Scientist: Our starting design is an antibody Fv against PTS sugar transporter subunit IIB from Bacillaceae.

Target: MRNILLVCAAGMSTSLLVQKMEKEAASMGHEGKIWAVSVDEINAHIDSADIVLVGPQIRYKLPKLKELGNEKGIPVEMINPSDYGMMNARNILEASFKILDGKGA

Starting design: VH: QVQLRESGPGLVKPSQTLSLTCTVSGDSLNKDTVDWNWIRQRPGRGLEWIGYIDSSGRTLYNPSLRSRIAISLETAKNQLSLRLSSVSAADTAIYYCARLRIIDLSSGAYTLFDFWGQGTLVTVSS VL: DIQMTQSPSSLSASVGDRVTITCRASHNIGKELNWYQQKPGKAPKLLIYAASNLQSGVPSRFSGSGSRTDFTLTISSLQPEDFAAYYCQQRVLGIVTFGQGTRLEIK

Folding the sequences together gives this model.
């Protein structure tokens, strides 16, 4: 079970990406939750995540978010802007699973 | 005191590559709170976003133009560039560079274009 | 792709009038919408950000409202310097689109 938390800027545009990721993940046989929160909500959600994906728009927060992730043993990575903007859900999922597979090593 | 200035040839022949430079003064290209953008306006038309580049060189392009766009940084000169390949008369426009700034509100992070260059006209003609 | 539709495309009004320009997004964009003014021969200038926040230096007669898909720019009492083109702008997942513009002319 692999829970993927997206941390993004304000607004509802991230829900489109989550919907595409959920659809693609189901076709790949993925078991786990995919959801998005704003940066202000991350502390309430991060303990439920196996990986945190950060929207490119808030990359300036990435150092502090990586610190939080390191404290909890949870990888934190920025989404590639091209994949994010084009809603390339498969690329995003494959990159995430690659990181999670390497974590166990 | 942030100023952006576009420069480049005002006339480009069809099928050639349009090349523009934006020189930035009063700011740095290496900030992670801004993105650097190209936007154009064809005669009698509205604004059309071309794409952006961030401080690490990562890009995102307008999907309708993506195959023809290349945006790059020249950080030593505090410049960004636009290359648009295979131009036609439809690419005749005023080209602007613009700074997109990220701001924190209590409801999250938002973006806005706070500084624009004066624009440069590029005409595509034989 | 997110489409942004502005209404009206052009508008004639008199000094002192209340003017309303609308912008509709094809998808829910929350409050990720900005408004710009562009005078002839000039670069655009930011008026409103995040749907309703007035940019510093912009007169208080300008206001913005809306969320999700429907947004409004209002000029409460039109001044001679307000005759310009107006654009809404959104940024979905980093992709920027502008509305087609509204040309505001003096009657």
């Amino acid at each position: 079970m692999r829970n993927i938390l997206l941390v993004c800027a304000a607004g509802m545009s991230t829900s489109l990406l989550v919907q595409k990721m959920e659809k693609e993940a189901a076709s790949m046989g993925h078991e786990g939750k995919i959801w998005a929160v704003s940066v202000d909500e991350i502390n309430a959600h991060i303990d439920s995540a196996d990986i945190v994906l950060v929207g490119p728009q808030i990359r300036y927060k990435l150092p502090k978010l990586k610190e939080l992730g390191n404290e909890k043993g949870i990888p934190v990575e920025m989404i590639n802007p091209s994949d994010y903007g084009m809603m390339n859900a498969r690329n995003i999922l494959e990159a995430s699973f690659k990181i999670l597979d390497g974590k166990g090593a | 005191q942030v100023q952006l200035r576009e420069s480049g040839p005002g006339l480009v022949k069809p099928s050639q590559t349009l090349s523009l430079t934006c020189t930035v003064s009063g700011d740095s290209l290496n900030k992670d709170t801004v993105d650097w953008n190209w936007i154009r306006q064809r005669p009698g038309r509205g604004l059309e976003w071309i794409g952006y580049i961030d401080s690490s060189g990562r890009t995102l392009y307008n999907p309708s133009l993506r195959s023809r766009i290349a945006i790059s940084l020249e950080t030593a000169k505090n410049q960004l560039s636009l290359r648009l390949s295979s131009v036609s008369a439809a690419d005749t426009a005023i080209y602007y560079c613009a700074r997109l700034r990220i701001i924190d509100l209590s409801s999250g992070a938002y973006t806005l274009f706070d500084f624009w260059g004066q624009g440069t006209l590029v005409t595509v003609s034989s | 792709d997110i489409q942004m539709t502005q209404s009206p495309s052009s508008l004639s009004a008199s000094v002192g009038d209340r003017v309303t320009i609308t912008c509709r997004a094809s998808h829910n964009i929350g409050k990720e919408l900005n408004w710009y003014q562009q005078k002839p021969g000039k670069a655009p200038k930011l008026l409103i950000y995040a749907a309703s926040n007035l940019q510093s230096g912009v007169p208080s007669r300008f206001s913005g409202s809306g969320s999700r898909t429907d947004f409004t720019l209002t000029i409460s009492s039109l001044q001679p310097e307000d005759f310009a083109a107006y654009y809404c702008q959104q940024r979905v997942l980093g992709i920027v689109t502008f509305g087609q513009g509204t040309r505001l002319e003096i009657k």

How does it sit?

Colleague: The heavy chain meets target R59, Y60 and K61 with several aspartates and reaches the patch from target M78 to M86. The light chain lies along target A10 to L17 and against Y84, G85 and M87. Numbering is sequential along each chain. All structures and binding changes here are computed predictions, unconfirmed by measurement.

Scientist: The first step combines heavy L60->R, heavy G108->A and light L93->W. Heavy L60 rests on target S82 and G85, heavy G108 has no steady contact, and light L93 meets target T14, L17, Y84 and M87. Is the binder predicted to engage more strongly?

Colleague: No, far less strongly, and no reliable pose emerges. Larger replacements for the leucines may fit poorly, but no single swap can be blamed.

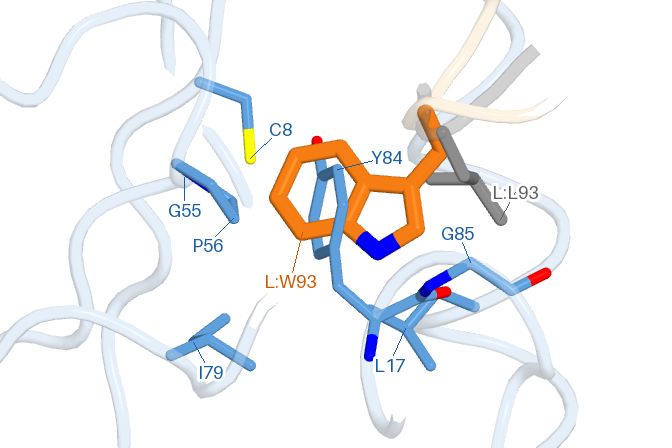
Light L93->W laid onto the earlier pose near target L17 and Y84, with the old side chain gray, the new one orange and target residues blue. The close-ups each come from a single predicted structure, whose polar contacts are dashed; the text follows the consensus of the predictions, so the two can differ.

Scientist: Next come heavy D54->S, A109->V and L112->K. The aspartate forms a salt bridge with target R59, the alanine touches target A9, and the leucine has no steady partner. Is predicted binding up, down or flat?

Colleague: Sharply down, with no dependable placement. Losing the salt bridge is one plausible cause.

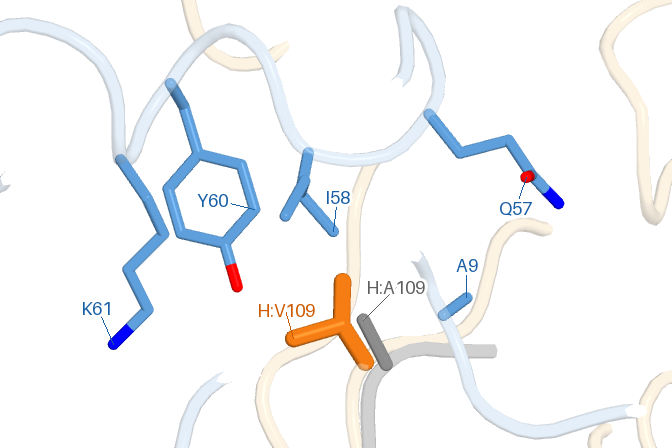
Heavy A109->V with target A9, Q57 and I58.

Scientist: Take heavy R58->Y, heavy A109->D and light L93->F. The arginine lies on target M78 and P81, the alanine on target A9, and the leucine against target L17, Y84 and their neighbors. Is modelled recognition compromised?

Colleague: Yes, severely. The complex is too uncertain for contacts to explain why.

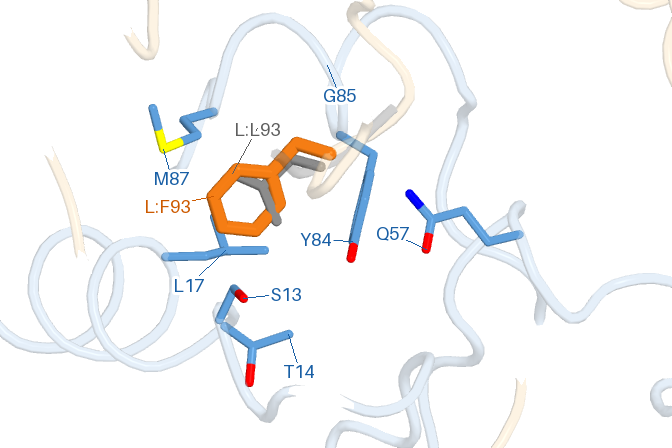
Light L93->F with target T14, L17, Y84 and M87.

Scientist: What about heavy A109->V alone, at that contact with target A9? Is it expected to bind worse than the parent sequence?

Colleague: No, better. Valine keeps target A9 and adds I58, although light E32 loses its hydrogen bond to target S13. The branched side chain probably fills a nonpolar space that alanine leaves open. This becomes the parent sequence.

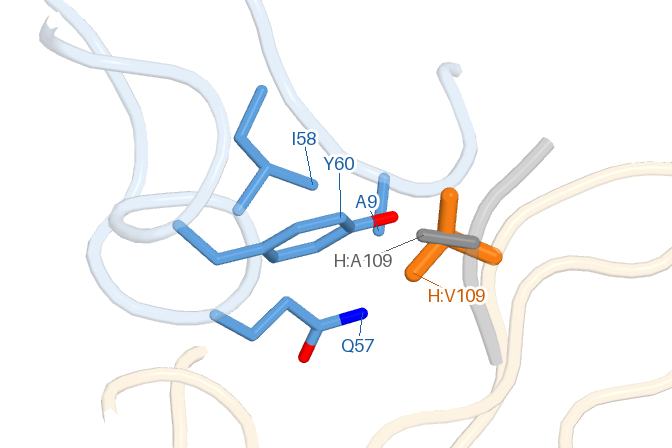
Heavy A109->V with target A9, Q57, I58 and Y60.

Scientist: Light E32 now only grazes target A10, S13 and Q57. Will light E32->W strengthen predicted engagement?

Colleague: No, it weakens it greatly. Tryptophan rests on target A10, and light R91 and V92 gain backbone hydrogen bonds to target Q57, while light R91's earlier bond there goes. The ring may be too bulky for this polar spot.

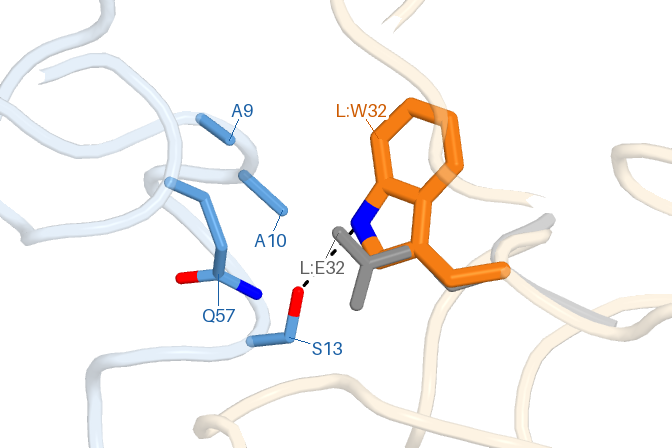
Light E32->W with target A10, S13 and Q57.

Scientist: Heavy R58->E reverses the charge of a residue lying against target M78 and P81. Which way does computed binding go?

Colleague: Far down. Glutamate just brushes target P81, heavy L60 leaves target G85, and light R91 loses its hydrogen bond to target Q57. Arginine's long side chain likely supplies packing that glutamate cannot.

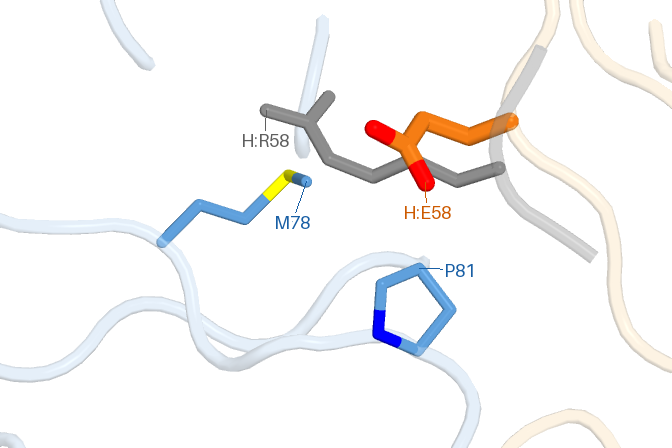
Heavy R58->E with target M78 and P81.

Scientist: Heavy D104 hydrogen-bonds to target Y60 and forms a salt bridge with target K61. Does heavy D104->N compromise predicted recognition?

Colleague: Yes, badly, and the binder finds no convincing pose. Asparagine is nearly the same size, which suggests the negative charge matters.

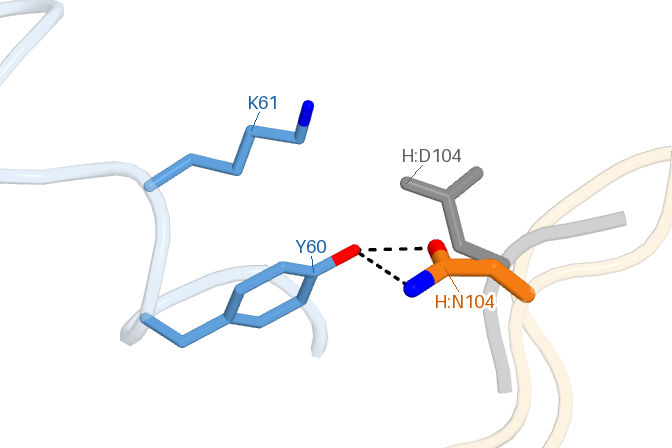
Heavy D104->N with target Y60 and K61.

Scientist: This step has heavy K31->S, S55->N and S106->P. The first two positions skim target R59, and the third has no steady contact. Is the variant predicted to bind worse than the parent sequence?

Colleague: No, better. Heavy N55 hydrogen-bonds to target R59, heavy S31 still skims it, and heavy P106 brushes target D40. The new bond, one less positive charge near the arginine, or a stiffer loop could each help, and their effects aren't separated. All three join the parent sequence.

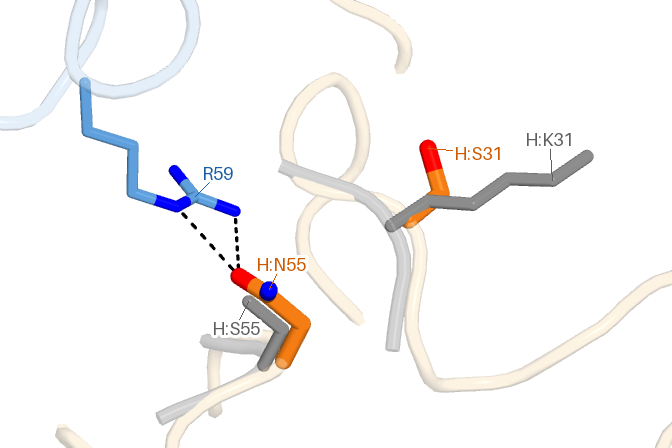
Heavy S55->N and K31->S with target R59.

Scientist: Heavy D54 both packs against target R59 and pairs with its charge. Will heavy D54->N give stronger modelled engagement?

Colleague: No, much weaker. Asparagine keeps the packing without the salt bridge, and heavy R58 comes away from target M78 and R59. The charge pair appears important.

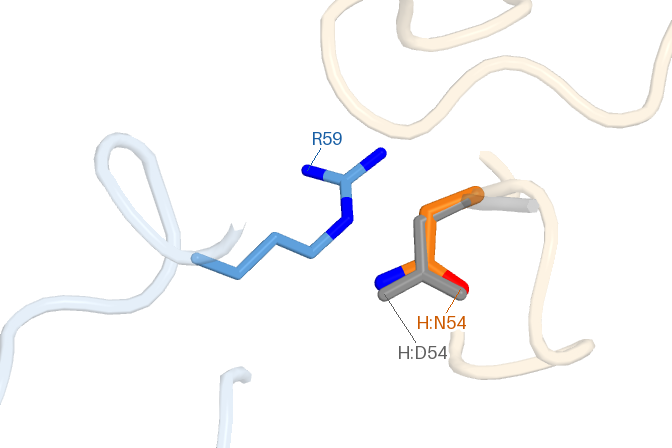
Heavy D54->N with target R59.

Scientist: In this parent sequence, light E32 touches target A10 and again hydrogen-bonds to target S13. Up, down or flat for predicted binding after light E32->W?

Colleague: Steeply down. Tryptophan sits on target G11 instead. Light V92 gains a backbone hydrogen bond to target Q57, but heavy I102, V109 and T111 lose their contacts with it. The ring seems to disturb its surroundings.

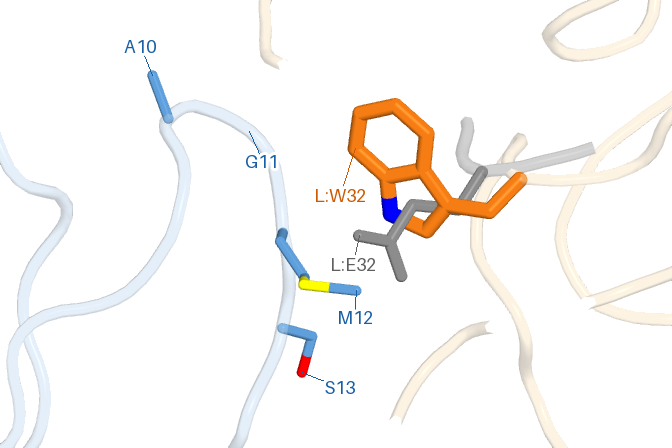
Light E32->W with target A10, G11 and S13.

Scientist: Consider heavy Y52->R, N55->Y and V109->Y. The tyrosine grazes target P56 and P81, and the asparagine bonds to target R59. The valine meets target A9 and I58, with a backbone hydrogen bond to Q57. Is recognition expected to suffer?

Colleague: Yes, greatly, and no trustworthy pose remains. The new tyrosines may crowd snug sites, though the swaps can't be judged separately.

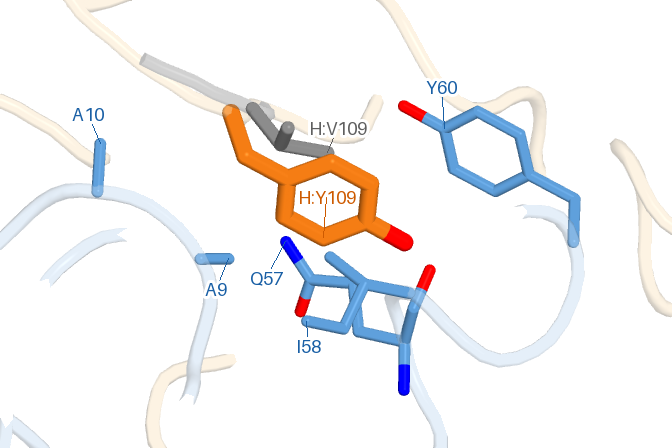
Heavy V109->Y laid onto the earlier pose, with target A9, Q57 and I58.

Scientist: Now heavy Y52->R, heavy I102->V and light L93->I. The tyrosine skims target P56 and P81, the isoleucine contacts target Q57 and Y60, and the leucine contacts target L17, Y84 and M87. Is predicted binding worse?

Colleague: Yes, far worse, and the binder sits differently. Heavy R52 brushes target M86, heavy V102 meets target G85 and M86, and light I93 meets target M12 and L16. With the whole pose shifted, these contacts don't identify a cause.

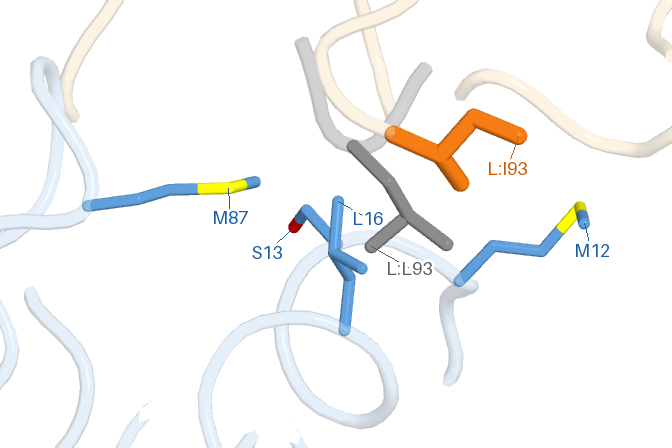
Light L93->I with the old binder laid onto the new pose, near target M12, L16 and M87.

Scientist: Heavy R58 currently lies on target M78 and P81, close to the like charge of target R59. Will heavy R58->E strengthen computed engagement here?

Colleague: No, it is far weaker. Glutamate keeps only target P81, and heavy V109 and T111 lose target Q57. Arginine's packing apparently outweighs any repulsion.

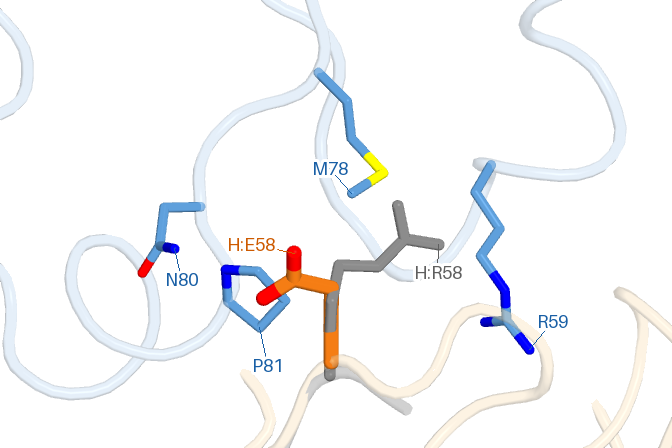
Heavy R58->E with target R59, M78 and P81.

Scientist: Light G94 makes glancing contact with target Y84. Does predicted binding rise, fall or hold after light G94->S?

Colleague: It falls. Serine packs against target Y84, but heavy V109 and T111 lose their hold on target Q57. Adding a side chain may nudge the binder out of position.

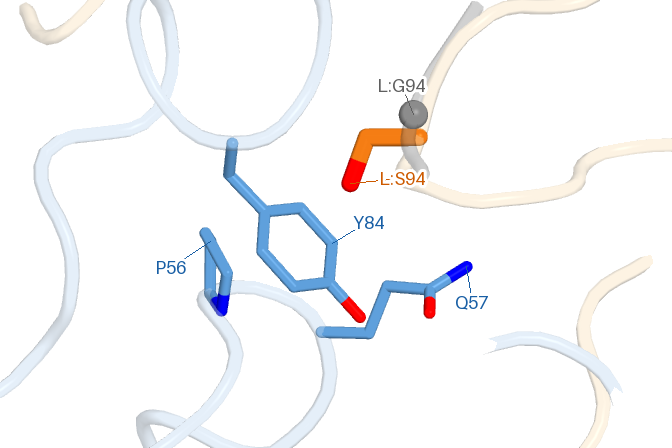
Light G94->S with target P56, Q57 and Y84.

Scientist: Next are heavy S31->T, T33->F and T59->I. The first position grazes target R59, the second rests on target Y60, and the third skims target P81 and S82. Do they compromise modelled recognition?

Colleague: Yes, severely. Each keeps its contacts, while heavy I102 loses target Q57. That hardly explains so large a drop.

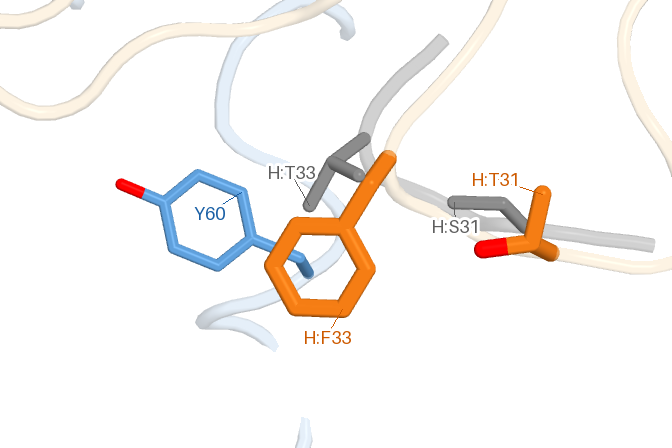
Heavy T33->F and S31->T with target Y60.

Scientist: Heavy Y52->F removes a hydroxyl from a residue lightly touching target P56 and P81. Is it predicted to bind worse than the parent sequence?

Colleague: No, they're comparable. Phenylalanine still grazes target P81, so the hydroxyl probably contributes little. The parent sequence keeps tyrosine.

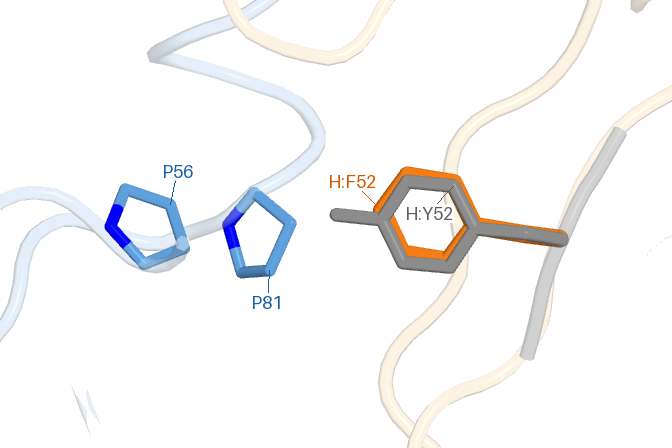
Heavy Y52->F with target P56 and P81.

Scientist: Will heavy D54->S alone, at the salt bridge to target R59, let the binder engage more strongly in the prediction?

Colleague: No, much less strongly. Serine hardly reaches target R59, and heavy I102 and V109 lose target Q57. As with asparagine, the missing charge is the likely reason.

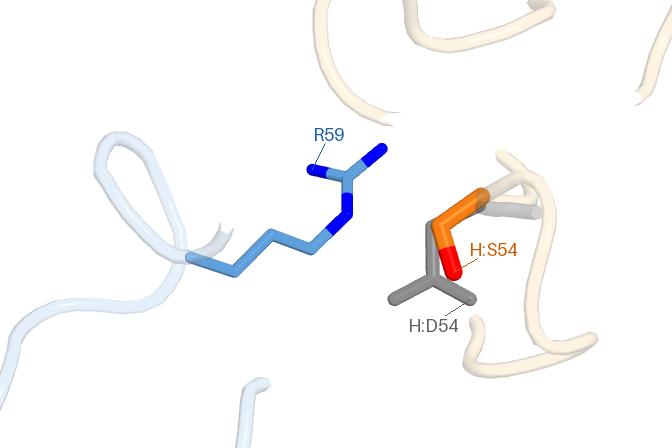
Heavy D54->S with target R59.

Scientist: Take heavy D54->G, D104->T and G108->S. The first aspartate pairs with target R59, the second with target Y60 and K61, and the glycine has no steady partner. Is expected binding up, down or flat?

Colleague: Far down, with no credible pose. Removing both acids probably accounts for it, given the single swaps at those positions.

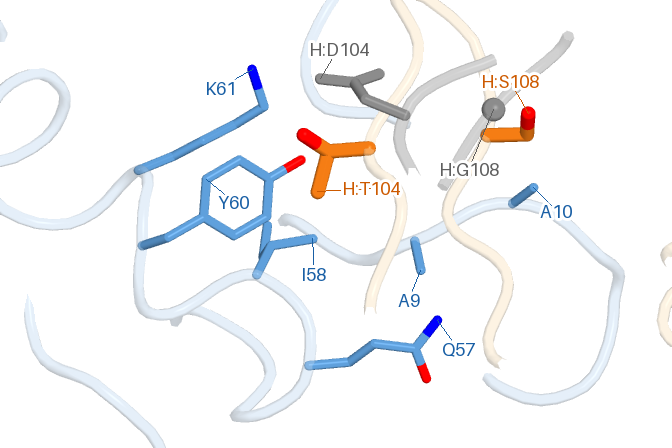
Heavy D104->T and G108->S laid onto the earlier pose, with target Q57, Y60 and K61.

Scientist: Which design comes out best overall?

Colleague: The one carrying heavy K31->S, S55->N, S106->P and A109->V. It is predicted to bind better than the start, with a confidently modelled interface.

Final design: VH: QVQLRESGPGLVKPSQTLSLTCTVSGDSLNSDTVDWNWIRQRPGRGLEWIGYIDNSGRTLYNPSLRSRIAISLETAKNQLSLRLSSVSAADTAIYYCARLRIIDLPSGVYTLFDFWGQGTLVTVSS VL: DIQMTQSPSSLSASVGDRVTITCRASHNIGKELNWYQQKPGKAPKLLIYAASNLQSGVPSRFSGSGSRTDFTLTISSLQPEDFAAYYCQQRVLGIVTFGQGTRLEIK

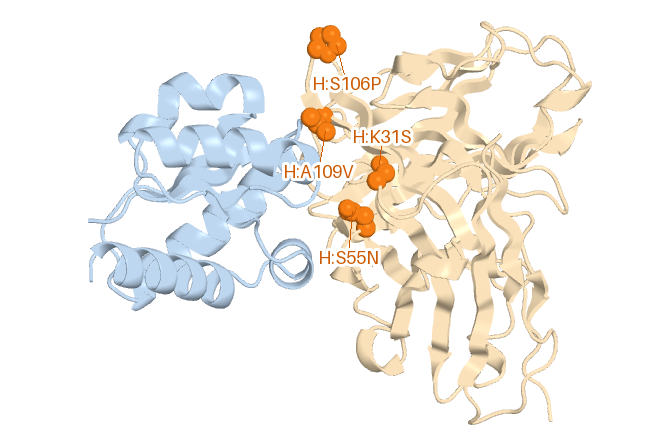
The whole final complex, with the target pale blue, the binder pale orange and the side chains that differ from the start as orange spheres.

Scientist: So what does this target want from a binder?

Colleague: The predictions favor acids facing its basic residues: heavy D54, alongside heavy D35, at target R59, and heavy D104 at target K61. They favor a compact nonpolar valine at heavy 109 against target A9 and I58, and a long arginine at heavy 58 across target M78 and P81. Heavy S31, N55 and P106 are favored as a group.

They argue against neutralizing heavy D54 or D104, putting glutamate at heavy 58, or enlarging light E32 to tryptophan or light G94 to serine. Light L93 seems worth keeping, though it only changes alongside other swaps. Several poorer variants also lose contacts to target Q57, so the predictions favor local gains that leave those contacts intact.